Engineer: What surface of the target does the binder cover?

Analyst: A hydrophobic strand and the helices and loops around it, on a response regulatory domain-containing protein from Cytophagales. The binder is a nanobody that approaches mainly through CDR2 and CDR3. All structures and binding effects here are model predictions, not experimental findings.

Engineer: Each chain is numbered sequentially, without antibody numbering.

Target: MSAKYQHILVVDDDKTFIYLNYKLLSKITGCKKILLKMSGVTALQYLEECDQAQDFPDLISMDWNMPLGNGNDFLEEYSKKFYQKYPGTKVVIISGVTSEIQSEHIKKYEFVIGFLPKPVNEQTLASVIL

Starting nanobody: QVQLVESGGGLVQTGGSLRLSCAASGRTSSLRSMGWFRQAPGKEREFVSSILLSGGVTFYANSVKGRFTISRDNAKNTVYLQMNSLKAEDTAVYYCAAAKIAVGETNAQSLYDYWGQGTQVTVSS

A model of the two together, with the target as the first chain:
Amino acid sequence: MSAKYQHILVVDDDKTFIYLNYKLLSKITGCKKILLKMSGVTALQYLEECDQAQDFPDLISMDWNMPLGNGNDFLEEYSKKFYQKYPGTKVVIISGVTSEIQSEHIKKYEFVIGFLPKPVNEQTLASVIL
Amino acid sequence: QVQLVESGGGLVQTGGSLRLSCAASGRTSSLRSMGWFRQAPGKEREFVSSILLSGGVTFYANSVKGRFTISRDNAKNTVYLQMNSLKAEDTAVYYCAAAKIAVGETNAQSLYDYWGQGTQVTVSS
Repeated sequence: MSAKYQHILVVDDDKTFIYLNYKLLSKITGCKKILLKMSGVTALQYLEECDQAQDFPDLISMDWNMPLGNGNDFLEEYSKKFYQKYPGTKVVIISGVTSEIQSEHIKKYEFVIGFLPKPVNEQTLASVIL
Repeated sequence: QVQLVESGGGLVQTGGSLRLSCAASGRTSSLRSMGWFRQAPGKEREFVSSILLSGGVTFYANSVKGRFTISRDNAKNTVYLQMNSLKAEDTAVYYCAAAKIAVGETNAQSLYDYWGQGTQVTVSS
């Protein structure tokens, strides 16, 4: 069976949840290249490096409720810089709490495939990404 | 271009049961989740339950866990909400909603792309 995901990025500023998401994604996908970034800023920097190296993530799993760095919205910057070049990359959002204003921004991004409660379990995450 | 039609609402006594149905028609292949919200007079619309159409994973608001069950019939593009042990606080207009993305438990209504007209559920003591 061909591996569906060969490069995954996980973005979450919580050390416990980022590790749990890493373990779930590793188990579900078998992917050996799962990179962990603890902020939106470092995640965007990593994505620029991936673009330059021609090795871009197939899936990005991100926490909604983390700080996005000094004033930059991750999804807005991602959409501007990368979506046109990498339309096949999908984003799943895992969130503990959401407001209506946050969800309004999410729907305009076609690359987002899910908005799931935290903590996420194996069955739920697999049903979205597989 | 998806239409949602709810049915099954009505008047029931405390402790009773009702089964709501929501039939989706149109370009339903784009849908990833369907769910139910409710709105009581003078209150904000709130999440009740949702189901991921792939895999059948379900989510429930704490206020309805153990009493309500969401299910689906993908062949009919229909979801159901079985409501048991009804309480006065369950009185509301119940709305079916559908989304192009997988949506878990959340009050964020804007994640849902399509909405039904609503069906009234009244629980009398």

The first trial is L52W/G55D/F59P in CDR2. L52 grazes target T124, S127 and V128, G55 grazes Q123, and F59 rests on P117.

Analyst: It ranks far worse, and the model cannot place the binder reliably. Tryptophan may crowd the site, aspartate may restrict the turn, or proline may distort the backbone; the trial cannot separate them.

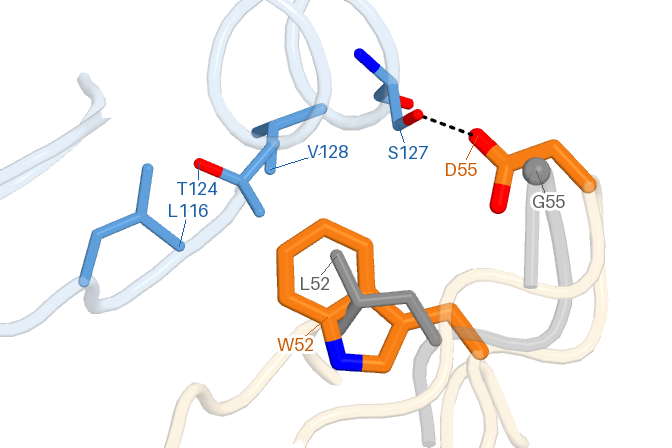
L52W and G55D near target T124, S127 and V128, with old side chains gray, new ones orange and target residues blue. The close-ups each come from a single predicted structure, whose polar contacts are dashed; the text follows the consensus of the predictions, so the two can differ.

Engineer: What about L52F alone, replacing that same lightly engaged leucine?

Analyst: Predicted affinity is about unchanged, so the starting design stays. The ring does settle against target L116, T124 and V128, but added contact need not mean added benefit.

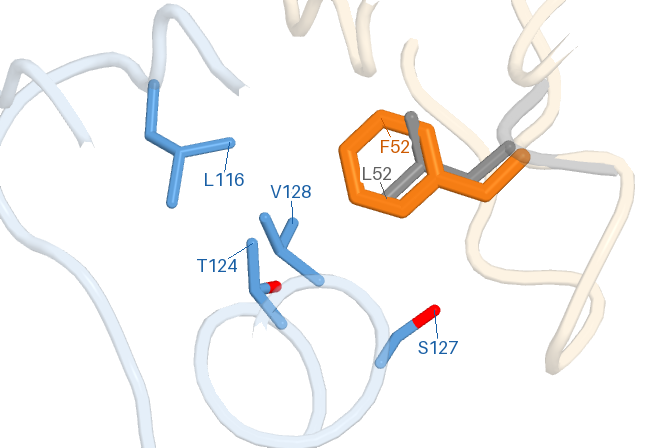
L52F beside target L116, T124 and V128.

Engineer: And L52F/S54R/K100R? S54 brushes target S127, while K100 in CDR3 has no consistent partner.

Analyst: This ranks better and becomes the current lead. F52 sits as it did alone, R54 and R100 only skim target S127 and K107, and binder D113 loses its salt bridge to K107. The arginines seem to contribute, though these contacts don't show how.

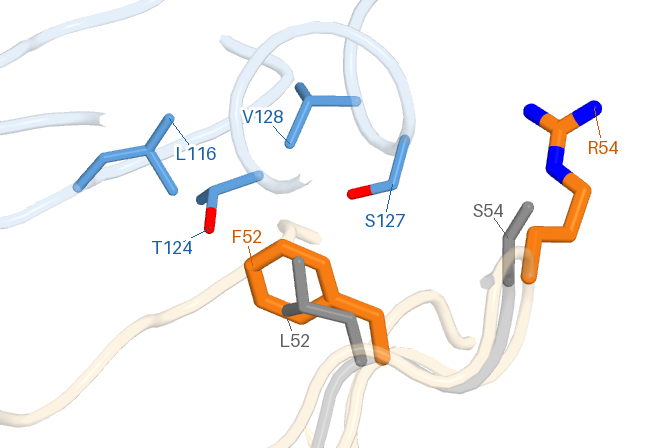
L52F and S54R near target L116, S127 and V128.

Engineer: Next is F52G/R100L/G104R. F52 covers target L116, T124 and V128, R100 skims K107, and G104 hydrogen-bonds to F115, backbone to backbone.

Analyst: The calculation strongly disfavors it and finds no dependable binding mode. Removing the ring could leave a gap, and arginine may not fit where glycine hugs the strand, but no substitution is isolated.

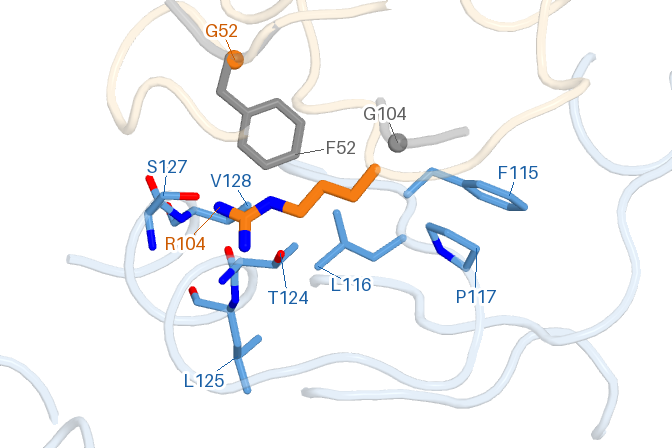
G104R and F52G, laid onto the earlier design's pose, near target F115, L116 and V128.

Engineer: What does V57E do? That CDR2 valine lies against target Q123 and T124.

Analyst: It is predicted to weaken binding greatly. Glutamate hydrogen-bonds to Q123, but contact with T124 goes, as does that between binder R32 and target I113. Perhaps the binder shifts in this background.

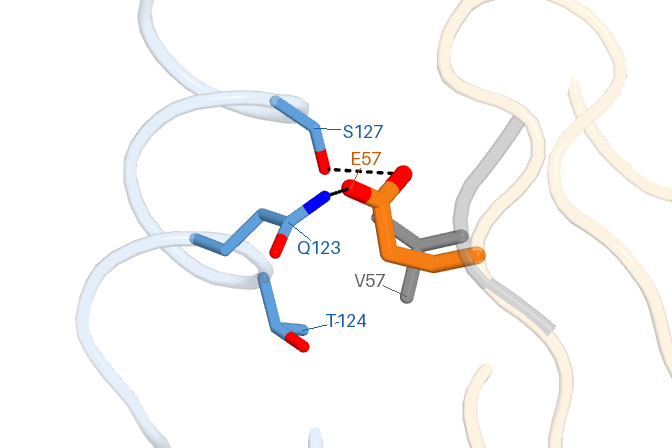
V57E beside target Q123 and T124.

Engineer: Consider A102L/Q109F/L111H in CDR3. A102 pairs its backbone with target I113 and F115 and touches V128. Q109's backbone bonds to E100, and L111 lies against S103, I106 and F115.

Analyst: This ranks far worse, with no trustworthy placement. Crowding at position 102 or a polar histidine on a hydrophobic patch are both plausible causes.

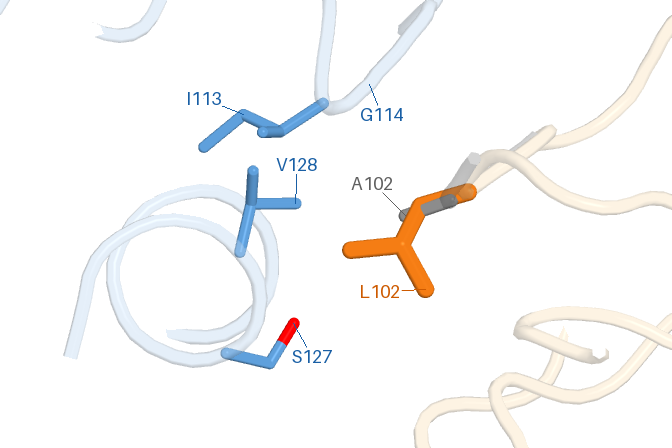
A102L near target I113, G114 and V128.

Engineer: And A108G? The alanine only grazes target T98, E100 and S103.

Analyst: Predicted affinity increases, making this the current lead. Glycine has no lasting target contact, and binder Q109 loses its backbone bond to E100. Extra flexibility may let CDR3 settle more comfortably, though the contacts don't establish that.

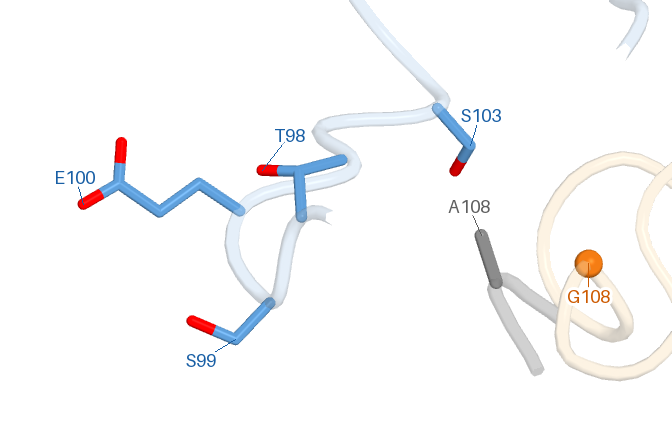
A108G near target T98, E100 and S103.

Engineer: Now V57E/E105F/L111F/D113S. V57 touches target Q123, E105 lies over F115 and P117, L111 meets S103, I106 and F115, and D113 brushes K107.

Analyst: The calculation favors it, and all four carry forward. F105 spreads across target S95 to T98 and F115 to P117. F111 keeps leucine's partners, S113 still brushes K107, and E57 hydrogen-bonds to Q123 and T124. Binder G55 gains a backbone bond with S127. Replacing a charge with a ring over hydrophobic surface is an appealing explanation, but the credit belongs to the group.

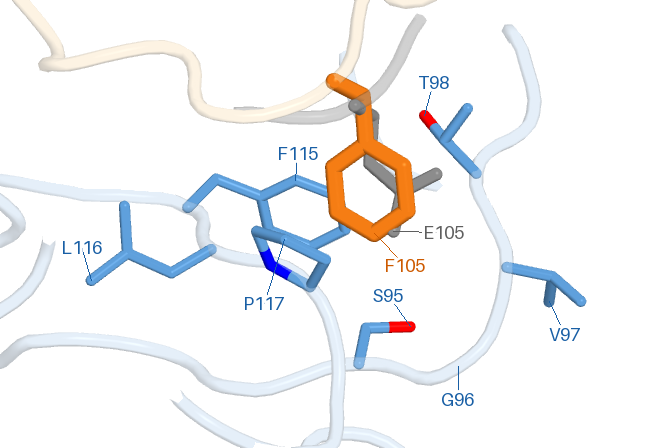
E105F beside target S95 to T98 and F115 to P117.

Engineer: How about E57Q/R100W/F105L? E57 and F105 sit as just described, and R100 now hydrogen-bonds to the backbone of target K107.

Analyst: It ranks about level, and the current lead stays. Q57 keeps the Q123 bond, W100 finds no regular partner, and L105 covers just T98, F115 and P117. Binder F111 gains contact with the target's I101, which might offset the losses.

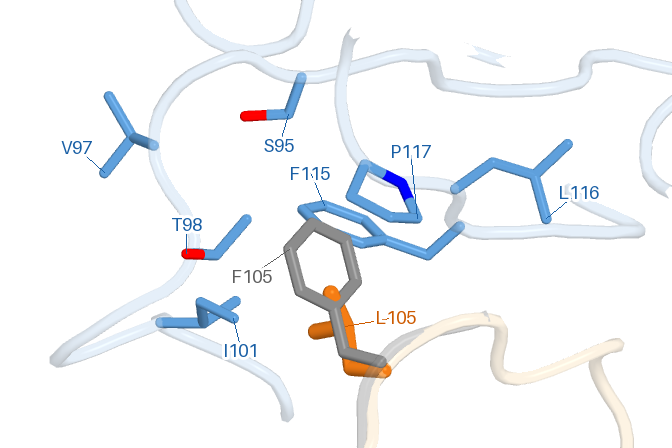
F105L near target T98, F115 and P117.

Engineer: And E57Q alone, changing the partner of target Q123 and T124?

Analyst: Predicted binding hardly moves, so it is not kept. Glutamine retains the Q123 hydrogen bond, loses the one to T124 and adds a backbone bond to S127. The negative charge looks dispensable.

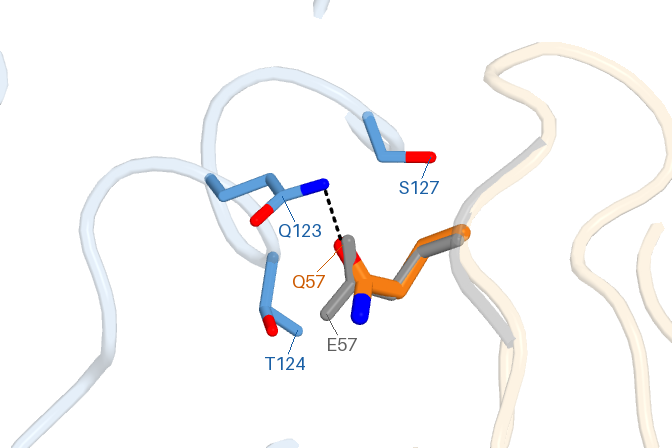
E57Q beside target Q123, T124 and S127.

Engineer: Then E57K/A102L/N107Q. E57 bonds to target Q123 and T124, A102 pairs with I113 and F115 beside V128, and N107 grazes T98.

Analyst: Predicted affinity decreases. K57 makes no hydrogen bonds, and Q107 stays peripheral. L102 keeps the backbone pairing and reaches S127, but binder F52 loses V128 and G55 loses its S127 bond. The bulkier leucine may push CDR2 aside, though it is not tested alone.

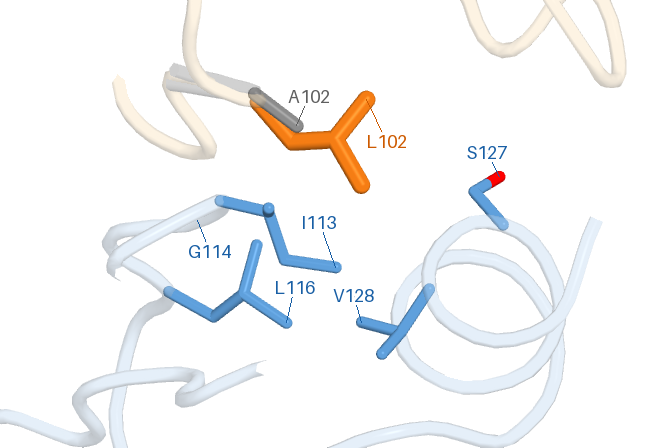
A102L near target I113, S127 and V128.

Engineer: What of S113R, where the serine just brushes target K107?

Analyst: The calculation is essentially indifferent, and serine stays. Arginine hydrogen-bonds to K107's backbone, but such a bond at the rim probably does little more than replace one to water.

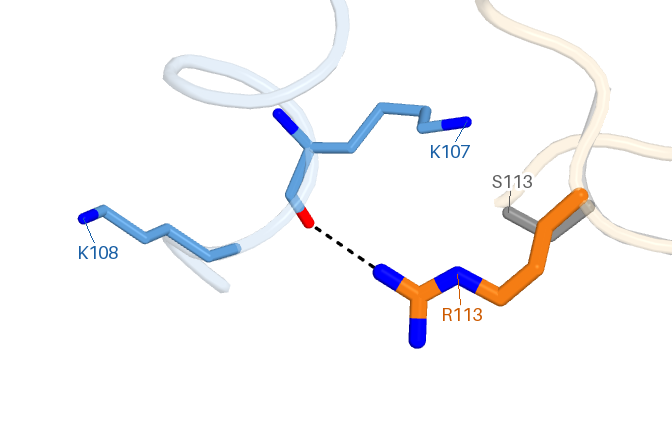
S113R near target K107 and K108.

Engineer: And I101W? This binder isoleucine nestles among target I106 and V112 to F115.

Analyst: It is predicted to weaken binding. Tryptophan contacts only K107 and I113, while binder F111 loses I106 and F105 loses G96. The ring is probably too large for the hollow and disturbs the rest of CDR3.

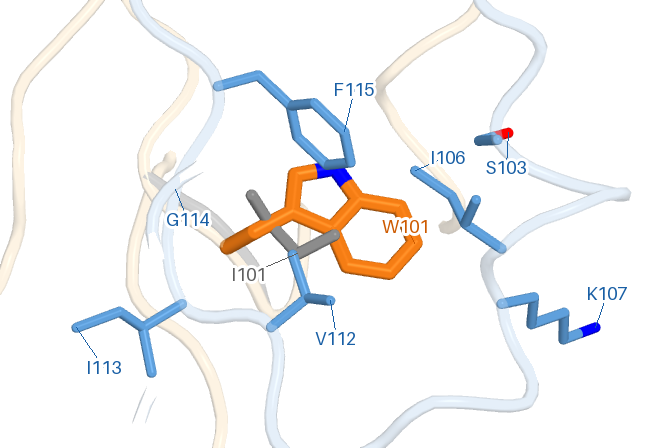
I101W near target I106, K107, I113 and F115.

Engineer: What if E57V restores valine in place of the bonds to target Q123 and T124?

Analyst: It ranks about the same, so glutamate stays. Valine rests against Q123 and S127, and binder G55 loses its S127 bond. Glutamate therefore seems not to have driven the earlier group's gain, and its penalty when first tried appears to depend on background.

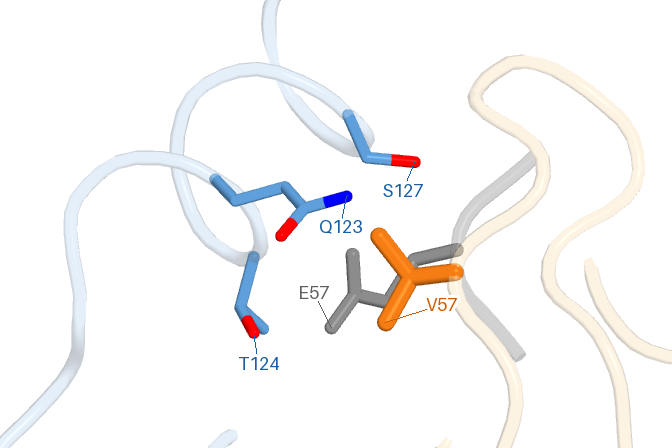
E57V beside target Q123, T124 and S127.

Engineer: Take R32D/R100A/F105Y. R32 in CDR1 leans on target I113, R100 bonds to K107's backbone, and F105 spans S95 to T98 and F115 to P117.

Analyst: This is heavily disfavored by the calculation. D32 scarcely reaches I113, and A100 loses the bond. Y105 hydrogen-bonds to S95's backbone but gives up G96 and V97. Since R100W was tolerated within another group, losing R100's bond alone may not explain the drop.

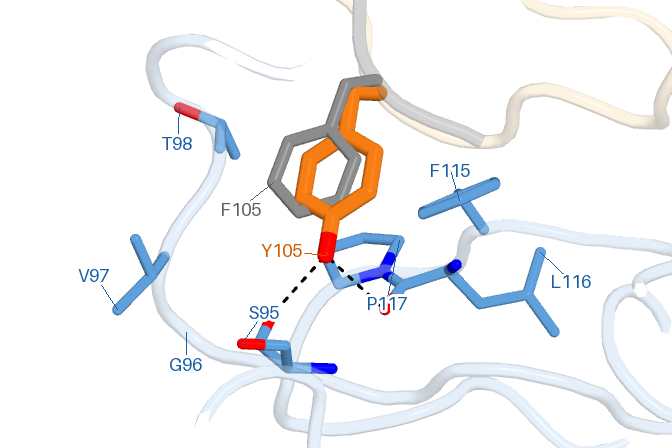
F105Y near target S95, T98, F115 and P117.

Engineer: And V103L/F105L/S110T/F111E? V103 grazes target F115, and F105 covers its broad patch. S110 touches E100 and bonds to S103 and K107, while F111 meets S103, I106 and F115.

Analyst: Predicted affinity decreases sharply. L103 gains closer contact with F115, but L105 keeps only F115 and P117, T110 only K107, and E111 only S103. F105L was tolerated in other company, so a charge facing hydrophobic I106 and F115 is a likely, though unisolated, cause.

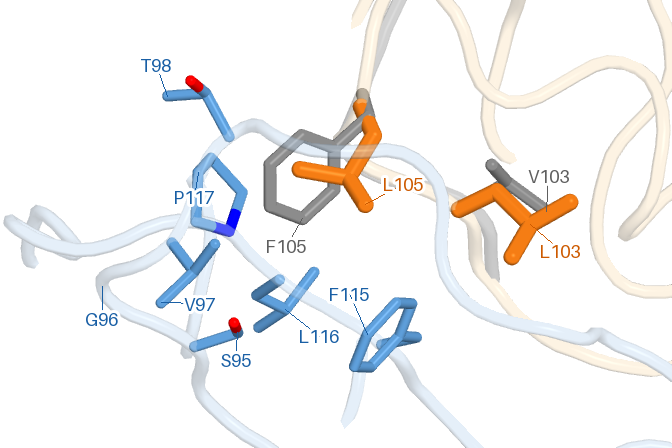
F105L and V103L near target F115, L116 and P117.

Engineer: Which design comes out best overall?

Analyst: The one carrying L52F/S54R/V57E/K100R/E105F/A108G/L111F/D113S. It ranks far better than the start, with a confidently predicted interface.

Final nanobody: QVQLVESGGGLVQTGGSLRLSCAASGRTSSLRSMGWFRQAPGKEREFVSSIFLRGGETFYANSVKGRFTISRDNAKNTVYLQMNSLKAEDTAVYYCAAARIAVGFTNGQSFYSYWGQGTQVTVSS

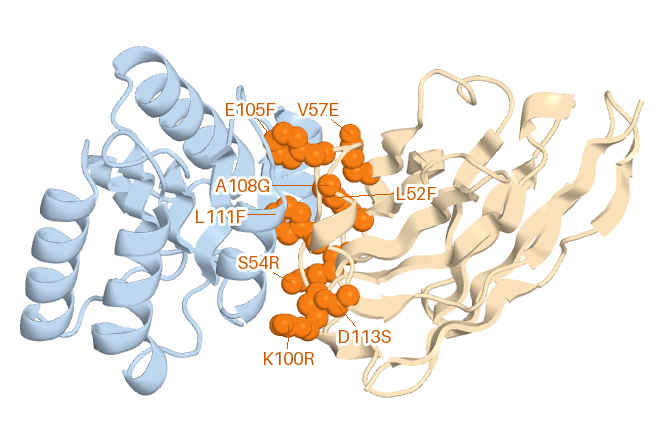
The final complex, target pale blue and binder pale orange, with side chains that differ from the start as orange spheres.

Engineer: So what does this target want from a binder?

Analyst: The predictions favor backbone pairing with target I113 and F115, through small residues at binder positions 102 and 104. Hydrophobic side chains surround that pairing: isoleucine at 101, and phenylalanine at 52, 105 and 111, although leucine is tolerated at those three in some backgrounds. Binder R32 covers target I113, S110 bonds to the neighboring helix, and glycine is favored at 108. Positions 57 and 113 are permissive in the final design.

The calculation disfavors tryptophan at 101. With less certainty, because these came in groups, it also argues against enlarging 102 or 104, stripping the side chain from 52, and putting polar or charged residues at 111.